# Mutating a minibinder against a DUF4398 domain-containing protein

The target was a DUF4398 domain-containing protein from a Planctomycetota bacterium.

Target sequence: MKYLIICLIAFSLTGCASLQRALETAERTRDAMEGAGVELRDAMEIAETAREKYMQALKEGDNNKVLAALTALQSAEDERRSRELRFDETRKAFDVAKTELERAKAQDSYLEGVLGLIIGGIVGGGGGFVTGRKRKDR

Starting binder: SKELEEKAKRVFEENVKELREIGKENGVSEDKVEDGIKILKKIADSKFPPDLKIPLFKDAFRVIAKEFQ

Structure prediction before any mutation:
């Protein structure tokens, strides 16, 4: 019984599922990061507008307008800071997902190389064709 | 933090002192100088965290001091 080949095939199937999971996670985390980036950009624009209104209220010298503008500015800055934290979290998650994807790619390439050598050695005496796995998802 | 709170207080005190000096040098009325200082006092007495107060002081000082000149 050539159980070494069976174990390598089963490990390769596990590697393909791991690679597909890593791809899906990288895509999901990339999309989350890009969405958080848009929300951060929008919050930065709102905060800049609120700062401009604060500056205008200062130039007018109206204390009530300054207080109202400071309240609006505080709300906008709190939102911007919240979006910065959210973007940083999604960026870190994407960075982790990229690293795991590179590991899964390296493992898959190594296993394909090893499996090709084993299959090529077994099959080469019989007819000279490669019994590779058809339709690997990449 | 306690360090940032102390820094914000120093910035406030220096900005008040500098506005009074600039107002005096440029012949600005005492009422107008005190109105500028009231704005700085509103920032100082606000509930903003210290790291936000410092740029708010900087913005207010720049605008008010420019108007005195």
């Amino acid at each position: 019984m050539k159980y070494l080949i069976i174990c390598l095939i089963a490990f390769s199937l596990t590697g393909c599922a791991s690679l597909q999971r890593a791809l899906e996670t990288a895509e999901r985390t990339r999309d989350a990061m890009e969405g958080a980036g848009v929300e951060l950009r929008d919050a930065m624009e709102i905060a800049e507008t609120a700062r401009e209104k604060y500056m205008q209220a200062l130039k007018e010298g109206d204390n009530n307008k300054v207080l109202a503008a400071l309240t609006a500015l505080q709300s906008a800055e709190d939102e911007r800071r919240s979006r910065e934290l959210r973007f940083d979290e999604t960026r870190k998650a994407f960075d982790v997902a990229k690293t795991e994807l590179e590991r899964a790619k390296a493992q898959d390439s190594y296993l394909e190389g090893v499996l090709g050598l084993i299959i090529g050695g077994i099959v080469g005496g019989g007819g000279g064709f490669v019994t590779g796995r058809k339709r690997k998802d990449r | 933090s306690k360090e940032l709170e102390e820094k914000a207080k120093r910035v406030f005190e220096e900005n008040v002192k500098e506005l009074r000096e600039i107002g005096k040098e440029n012949g600005v009325s005492e009422d107008k100088v005190e109105d500028g200082i009231k704005i700085l006092k509103k920032i100082a007495d606000s509930k903003f965290p210290p790291d936000l107060k410092i740029p708010l002081f900087k913005d207010a000082f720049r605008v008010i001091a420019k108007e005195f000149q």

All structures and effects on binding described here were predicted by computation, not measured.

## Trial 1: leucine 52 to tryptophan

Binder Leu52, in helix 3, rested against target Glu77. The tryptophan variant was predicted to be a weaker binder than its parent, the starting design. It could not be placed reliably, perhaps because the indole was too bulky.

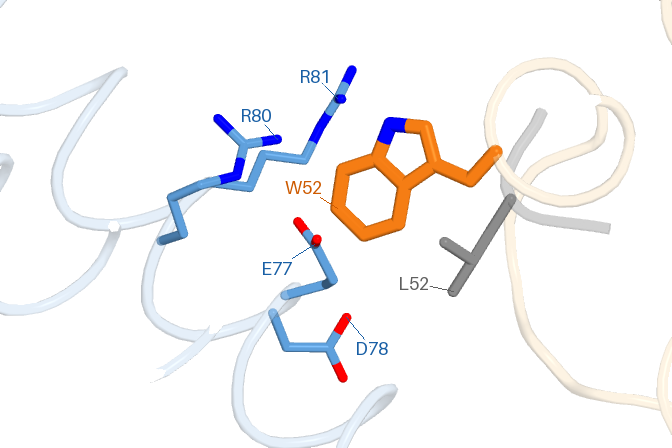
Leucine 52 (gray) to tryptophan (orange), with target Glu77, Asp78, Arg80 and Arg81 in blue. Throughout, dashed lines are the polar contacts of just the one model drawn; the text goes by what most predictions agree on, which may be fewer bonds.

## Trial 2: leucine 52 to lysine

The same leucine beside target Glu77 became lysine. With lysine installed, the binder was expected to be inferior. Its placement was uncertain, suggesting that a complementary charge could not replace leucine's compact hydrocarbon.

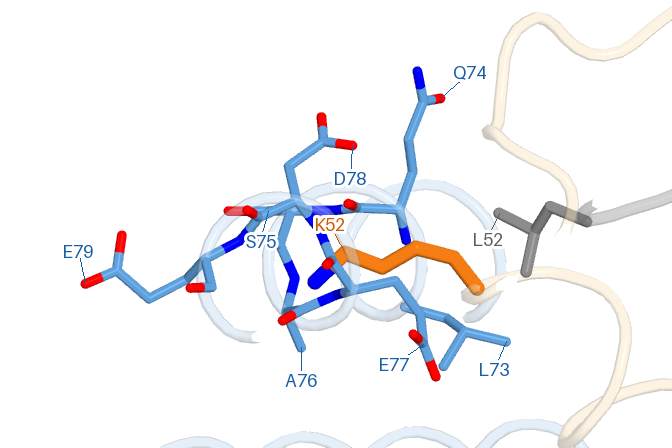
Leucine 52 to lysine, overlaid on the parent's pose, near target Leu73, Gln74 and Glu77.

## Trial 3: isoleucine 39 to glutamate, phenylalanine 48 to tyrosine

Binder Ile39 touched target Val66, while Phe48, in a binder loop, lay against target Leu70 and Gln74. The binder bearing both mutations was modelled to engage less tightly than the parent. No dependable arrangement emerged. Both mutations added polarity at largely nonpolar contacts, and either could have been responsible.

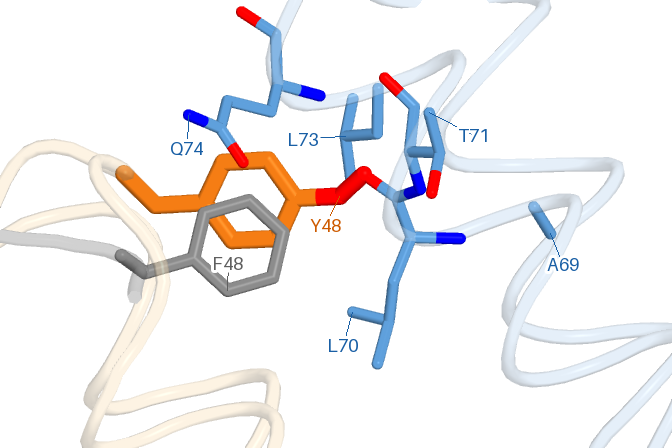
Phenylalanine 48 to tyrosine, near target Leu70, Leu73 and Gln74.

## Trial 4: lysine 42 to glutamate

Binder Lys42, in helix 2, leaned on target Leu67. The glutamate variant was computed to be about equivalent to the parent and was not kept. Glutamate preserved the contact, which probably depended more on the side chain's methylene groups than on its charge.

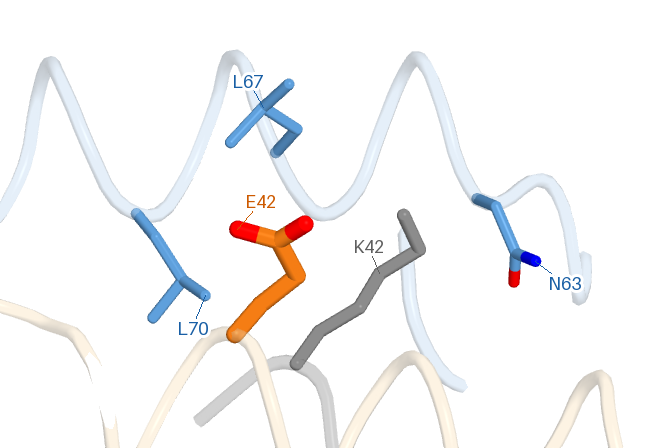
Lysine 42 to glutamate, near target Asn63, Leu67 and Leu70.

## Trial 5: aspartate 59 to valine

Binder Asp59, in helix 3, formed a salt bridge with target Arg51 and touched Met55. With valine installed, predicted binding was inferior. The complex was poorly defined, plausibly because valine could not pair with the arginine.

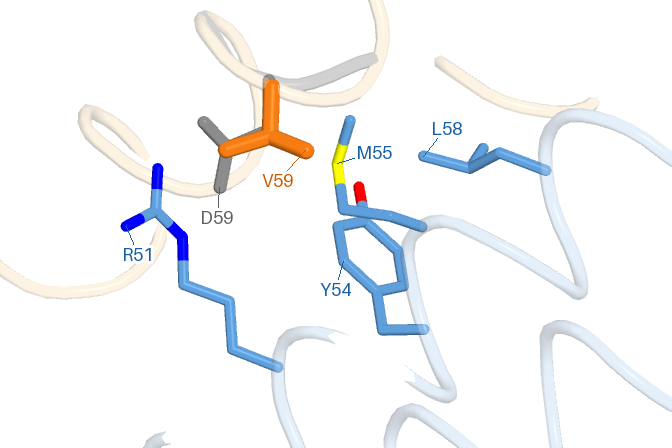
Aspartate 59 to valine, overlaid on the parent's pose, near target Arg51 and Met55.

## Trial 6: proline 49 to serine

Pro49, in the binder's loop, only grazed target Arg81. The binder bearing serine was predicted to engage far more tightly and became the parent. Serine made no consistent target contact, so the contacts did not explain the gain. Releasing proline's backbone constraint may have let the loop settle better.

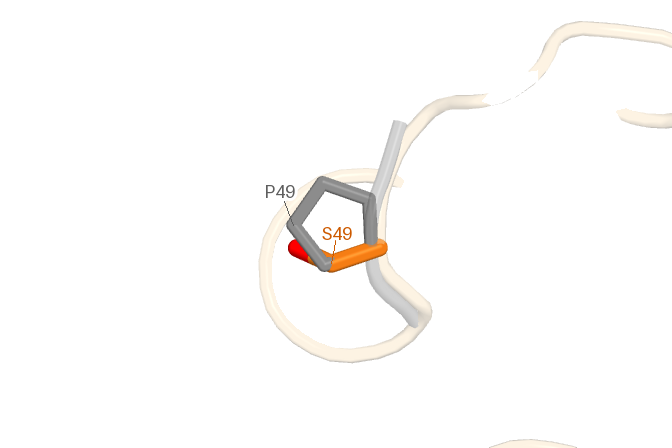
Proline 49 to serine, with the old binder overlaid on the new pose and no target residue close enough to draw.

## Trial 7: aspartate 35 to asparagine

Binder Asp35, in helix 2, hydrogen-bonded to target Asn63. Set against the new parent, the asparagine variant was a far weaker binder in the prediction. It found no reliable position, hinting that the carboxylate mattered beyond its shape.

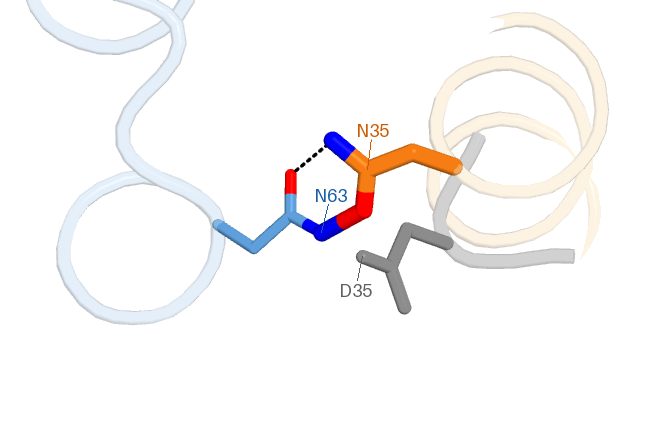
Aspartate 35 to asparagine, beside target Asn63.

## Trial 8: isoleucine 39 to phenylalanine, phenylalanine 48 to tyrosine

Binder Ile39 met target Val66, and binder Phe48 now touched target Leu70, Leu73, Gln74 and Glu77. With both mutations installed, the binder was expected to be far inferior. Its placement was unresolved. Either larger side chain might have crowded the interface, but neither was tried alone.

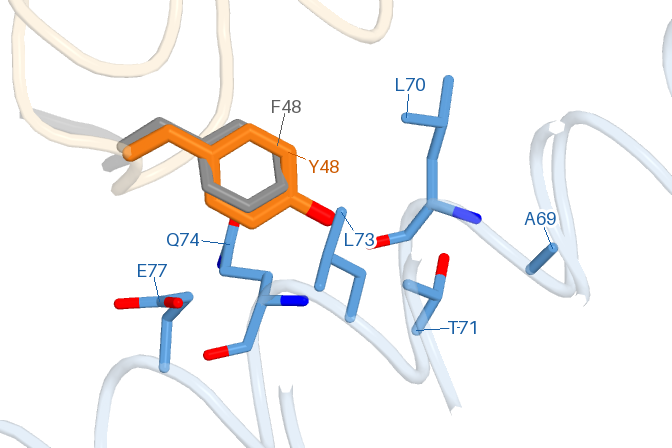
Phenylalanine 48 to tyrosine, overlaid on the parent's pose, near target Leu70, Leu73, Gln74 and Glu77.

## Trial 9: lysine 47 to arginine

Lys47, in the binder's loop, made a backbone hydrogen bond with target Gln74. The binder bearing arginine was modelled to engage more tightly and became the parent. Arginine kept that bond, packed against Gln74 and formed a salt bridge with target Asp78. Its longer reach and broad guanidinium group probably suited that carboxylate.

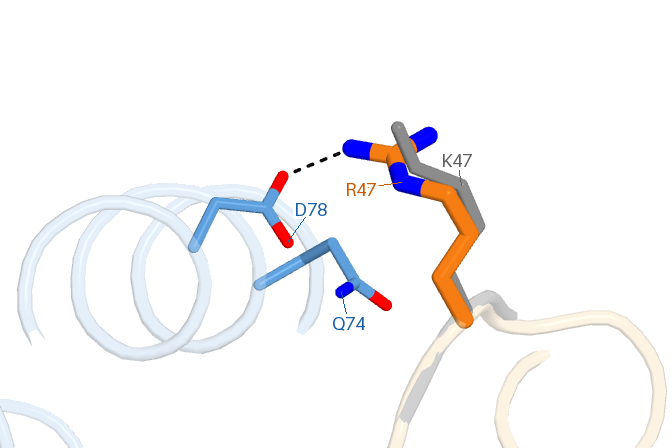
Lysine 47 to arginine, beside target Gln74 and Asp78.

## Trial 10: leucine 56 to methionine

Binder Leu56, in helix 3, nestled against target Tyr54 and Leu73, with a backbone hydrogen bond to the tyrosine. The methionine variant was predicted to be far weaker than the parent. Methionine merely brushed target Tyr54, Leu70 and Leu73, while binder Lys42 lost its hydrogen bond to target Thr71 and binder Asp59 its salt bridge to target Arg51. Leucine's branched shape apparently helped seat the wider interface.

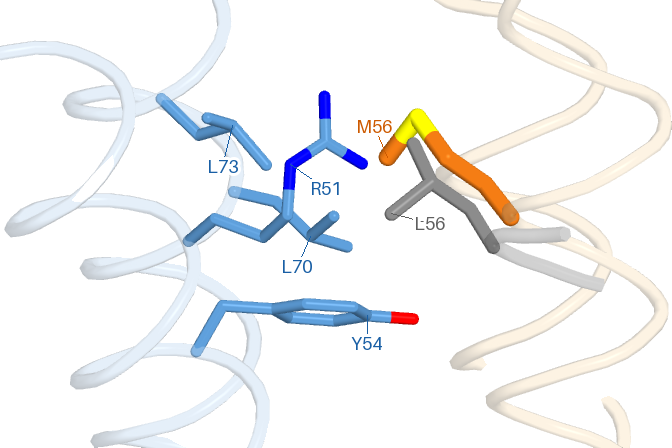
Leucine 56 to methionine, near target Arg51, Tyr54, Leu70 and Leu73.

## Trial 11: alanine 60 to tyrosine

Binder Ala60, in helix 3, touched target Leu58. With tyrosine installed, computed binding was about equivalent, and the parent stayed. Tyrosine contacted target Leu58 and Val66 and hydrogen-bonded to Asn63, while binder Ile39 gained packing against target Asn63 and Leu67. However, binder Asp35, Lys38 and Lys42 lost contacts with target Asn63, Leu67 and Leu70, respectively, so gains and losses may have cancelled.

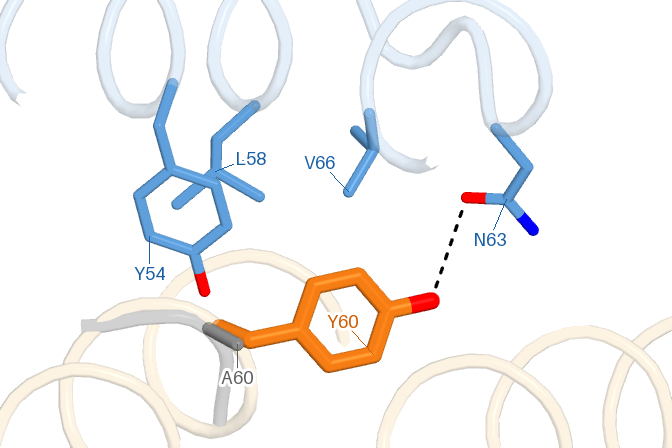
Alanine 60 to tyrosine, near target Leu58, Asn63 and Val66.

## Trial 12: alanine 60 to valine

The same alanine beside target Leu58 became valine. This binder was predicted to engage far less tightly than the parent. No trustworthy complex emerged. Since tyrosine was tolerated, the likelier problem was not overall size but branching next to the backbone, which suits helices poorly.

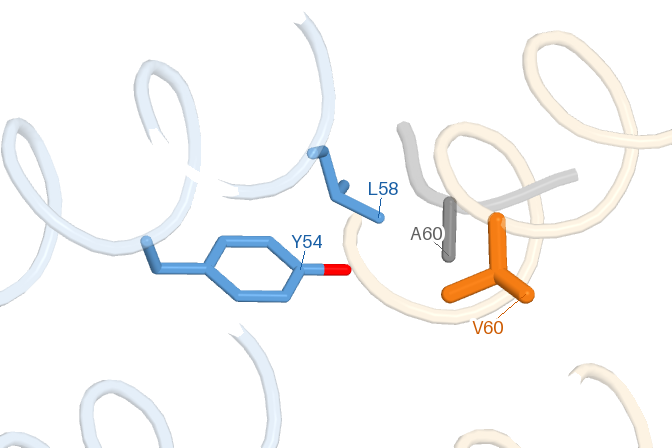
Alanine 60 to valine, beside target Tyr54 and Leu58.

## Trial 13: isoleucine 43 to leucine

Binder Ile43, in helix 2, pressed against target Leu70. The leucine variant was modelled as a far weaker binder than the parent. Leucine retained the contact, binder Ile39 gained one with target Asn63, and binder Lys38 left target Leu67. These small shifts did not readily explain so large a loss.

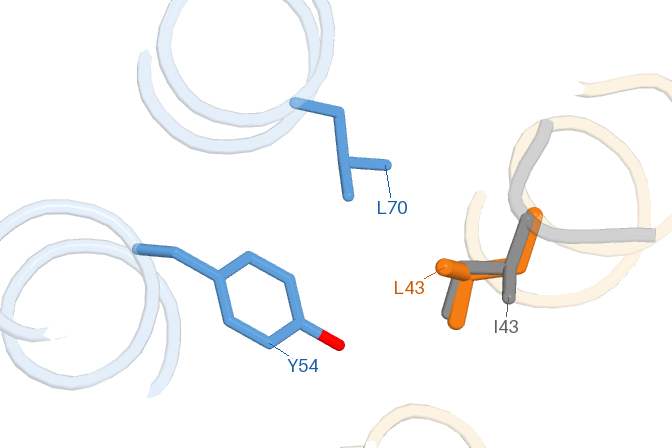
Isoleucine 43 to leucine, beside target Tyr54 and Leu70.

## Trial 14: leucine 56 to aspartate

Binder Leu56, against target Tyr54 and Leu73, became aspartate. With this mutation installed, the binder was expected to be far inferior. Its position was uncertain, probably because a short, charged group could not replace hydrophobic packing.

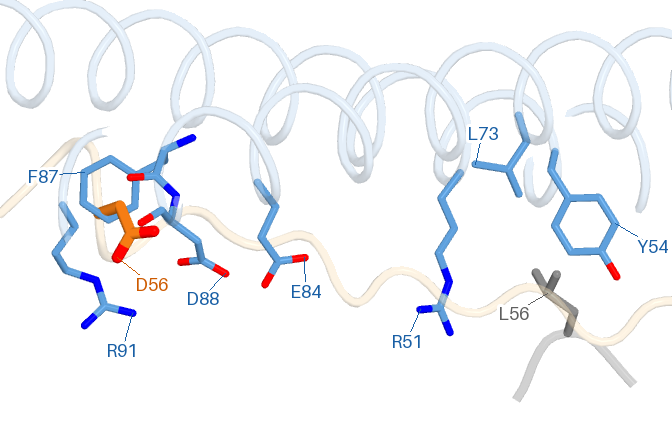
Leucine 56 to aspartate, overlaid on the parent's pose, near target Arg51, Tyr54 and Leu73.

## Trial 15: isoleucine 39 to leucine, alanine 60 to tyrosine

Binder Ile39 and Ala60 touched target Val66 and Leu58, respectively. The binder bearing both mutations was computed to engage far less tightly than the parent. Both contacts survived, and binder Leu39, Ile43 and Val63 reached target Leu67, Tyr54 and Lys59, respectively. However, binder Lys38 lost target Leu67, and binder Lys42 lost target Leu70 and Thr71. Tyrosine alone had been neutral, which implicated the leucine or the combination.

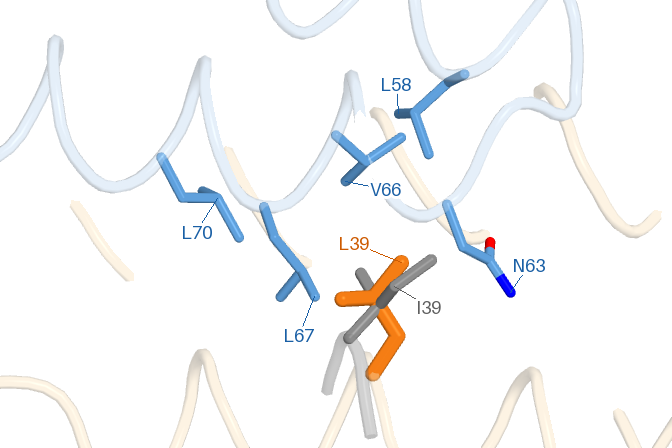
Isoleucine 39 to leucine, near target Asn63, Val66 and Leu67.

## Trial 16: lysine 38 to leucine, alanine 60 to serine

Binder Lys38, in helix 2, lay against target Leu67, and binder Ala60 against target Leu58. The double variant was predicted to be far weaker than the parent. The binder sat differently, and neither new residue held a stable target contact. Losing either original contact could have contributed.

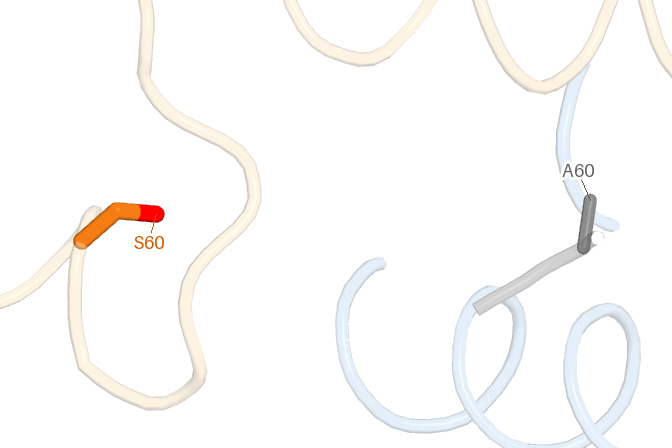
Alanine 60 to serine, with the old binder overlaid on the new pose and no target residue close enough to draw.

## Trial 17: serine 46 to glutamine

Ser46, in the binder's loop, lightly touched target Gln74. With glutamine installed, modelled binding was far inferior. The binder had no well-defined placement, perhaps because the loop could not accommodate a longer side chain.

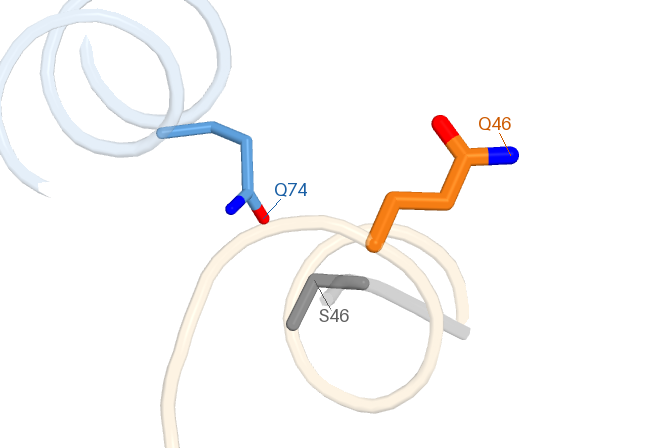
Serine 46 to glutamine, overlaid on the parent's pose, beside target Gln74.

## Trial 18: proline 55 to glutamate, phenylalanine 57 to tyrosine

In binder helix 3, Pro55 rested on target Arg51, while binder Phe57 had no persistent target contact. The binder bearing both mutations was predicted to engage more tightly and became the parent. Glutamate kept the packing and added a salt bridge to Arg51, whereas tyrosine made no lasting contact. The charge pair was a plausible contributor, but neither mutation was tested alone.

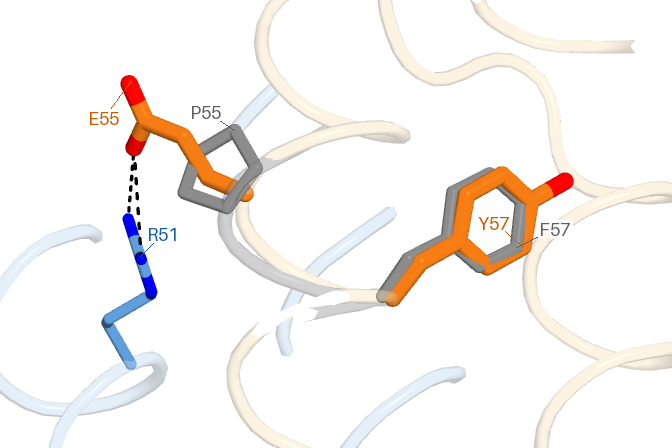
Proline 55 to glutamate and phenylalanine 57 to tyrosine, with target Arg51.

## Trial 19: glutamate 55 to glutamine

Binder Glu55 packed and formed a salt bridge with target Arg51. The glutamine variant was computed to be about equivalent, and the parent stayed. Glutamine packed against the arginine and hydrogen-bonded to it, while binder Arg47 gained a backbone hydrogen bond with target Arg81. A negative charge therefore seemed dispensable here.

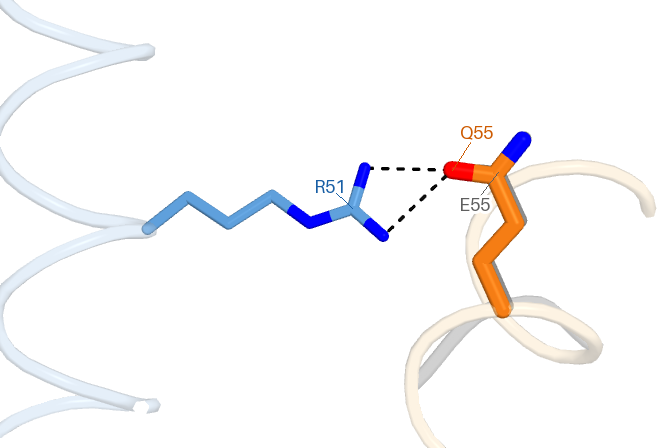
Glutamate 55 to glutamine, beside target Arg51.

## The final design

The best design came from trial 18 and was predicted to bind far better than the start. It carried lysine 47 to arginine, proline 49 to serine, proline 55 to glutamate and phenylalanine 57 to tyrosine.

Final binder: SKELEEKAKRVFEENVKELREIGKENGVSEDKVEDGIKILKKIADSRFSPDLKIELYKDAFRVIAKEFQ

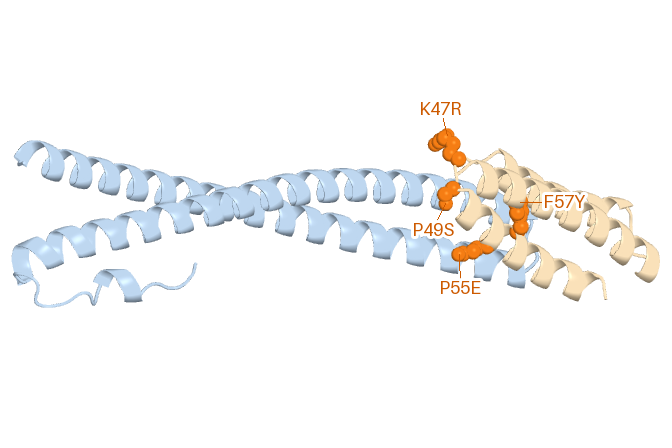
The final complex, with the target pale blue, the binder pale orange and the mutated side chains as orange spheres.

## What this target wants from a binder

The predictions favored a closely fitted hydrophobic core: binder Ile39, Ile43, Phe48 and Leu56 against target Tyr54, Val66, Leu70 and Leu73. Beside it, binder Ala60 and Val63 covered target Leu58, and binder Leu52 met target Glu77. Shape appeared critical, since even leucine at binder position 43 or methionine at 56 sharply weakened predicted binding.

Around that core, the predictions favored polar partners: binder Asp35 for target Asn63, binder Arg47 for target Gln74 and Asp78, and binder Asp59, with glutamate or glutamine at 55, for target Arg51. In the binder's loop they preferred serine to proline at 49, and serine to glutamine at 46, which hydrogen-bonded to target Gln74 in the final design.

Binder position 42 tolerated glutamate and position 60 tolerated tyrosine, without predicted gain. The other single mutations to avoid, by these predictions, were asparagine at 35, tryptophan or lysine at 52, aspartate at 56 and valine at 59 or 60. Changes at 38, 39 and 48 also fared poorly, although they were tried only in pairs.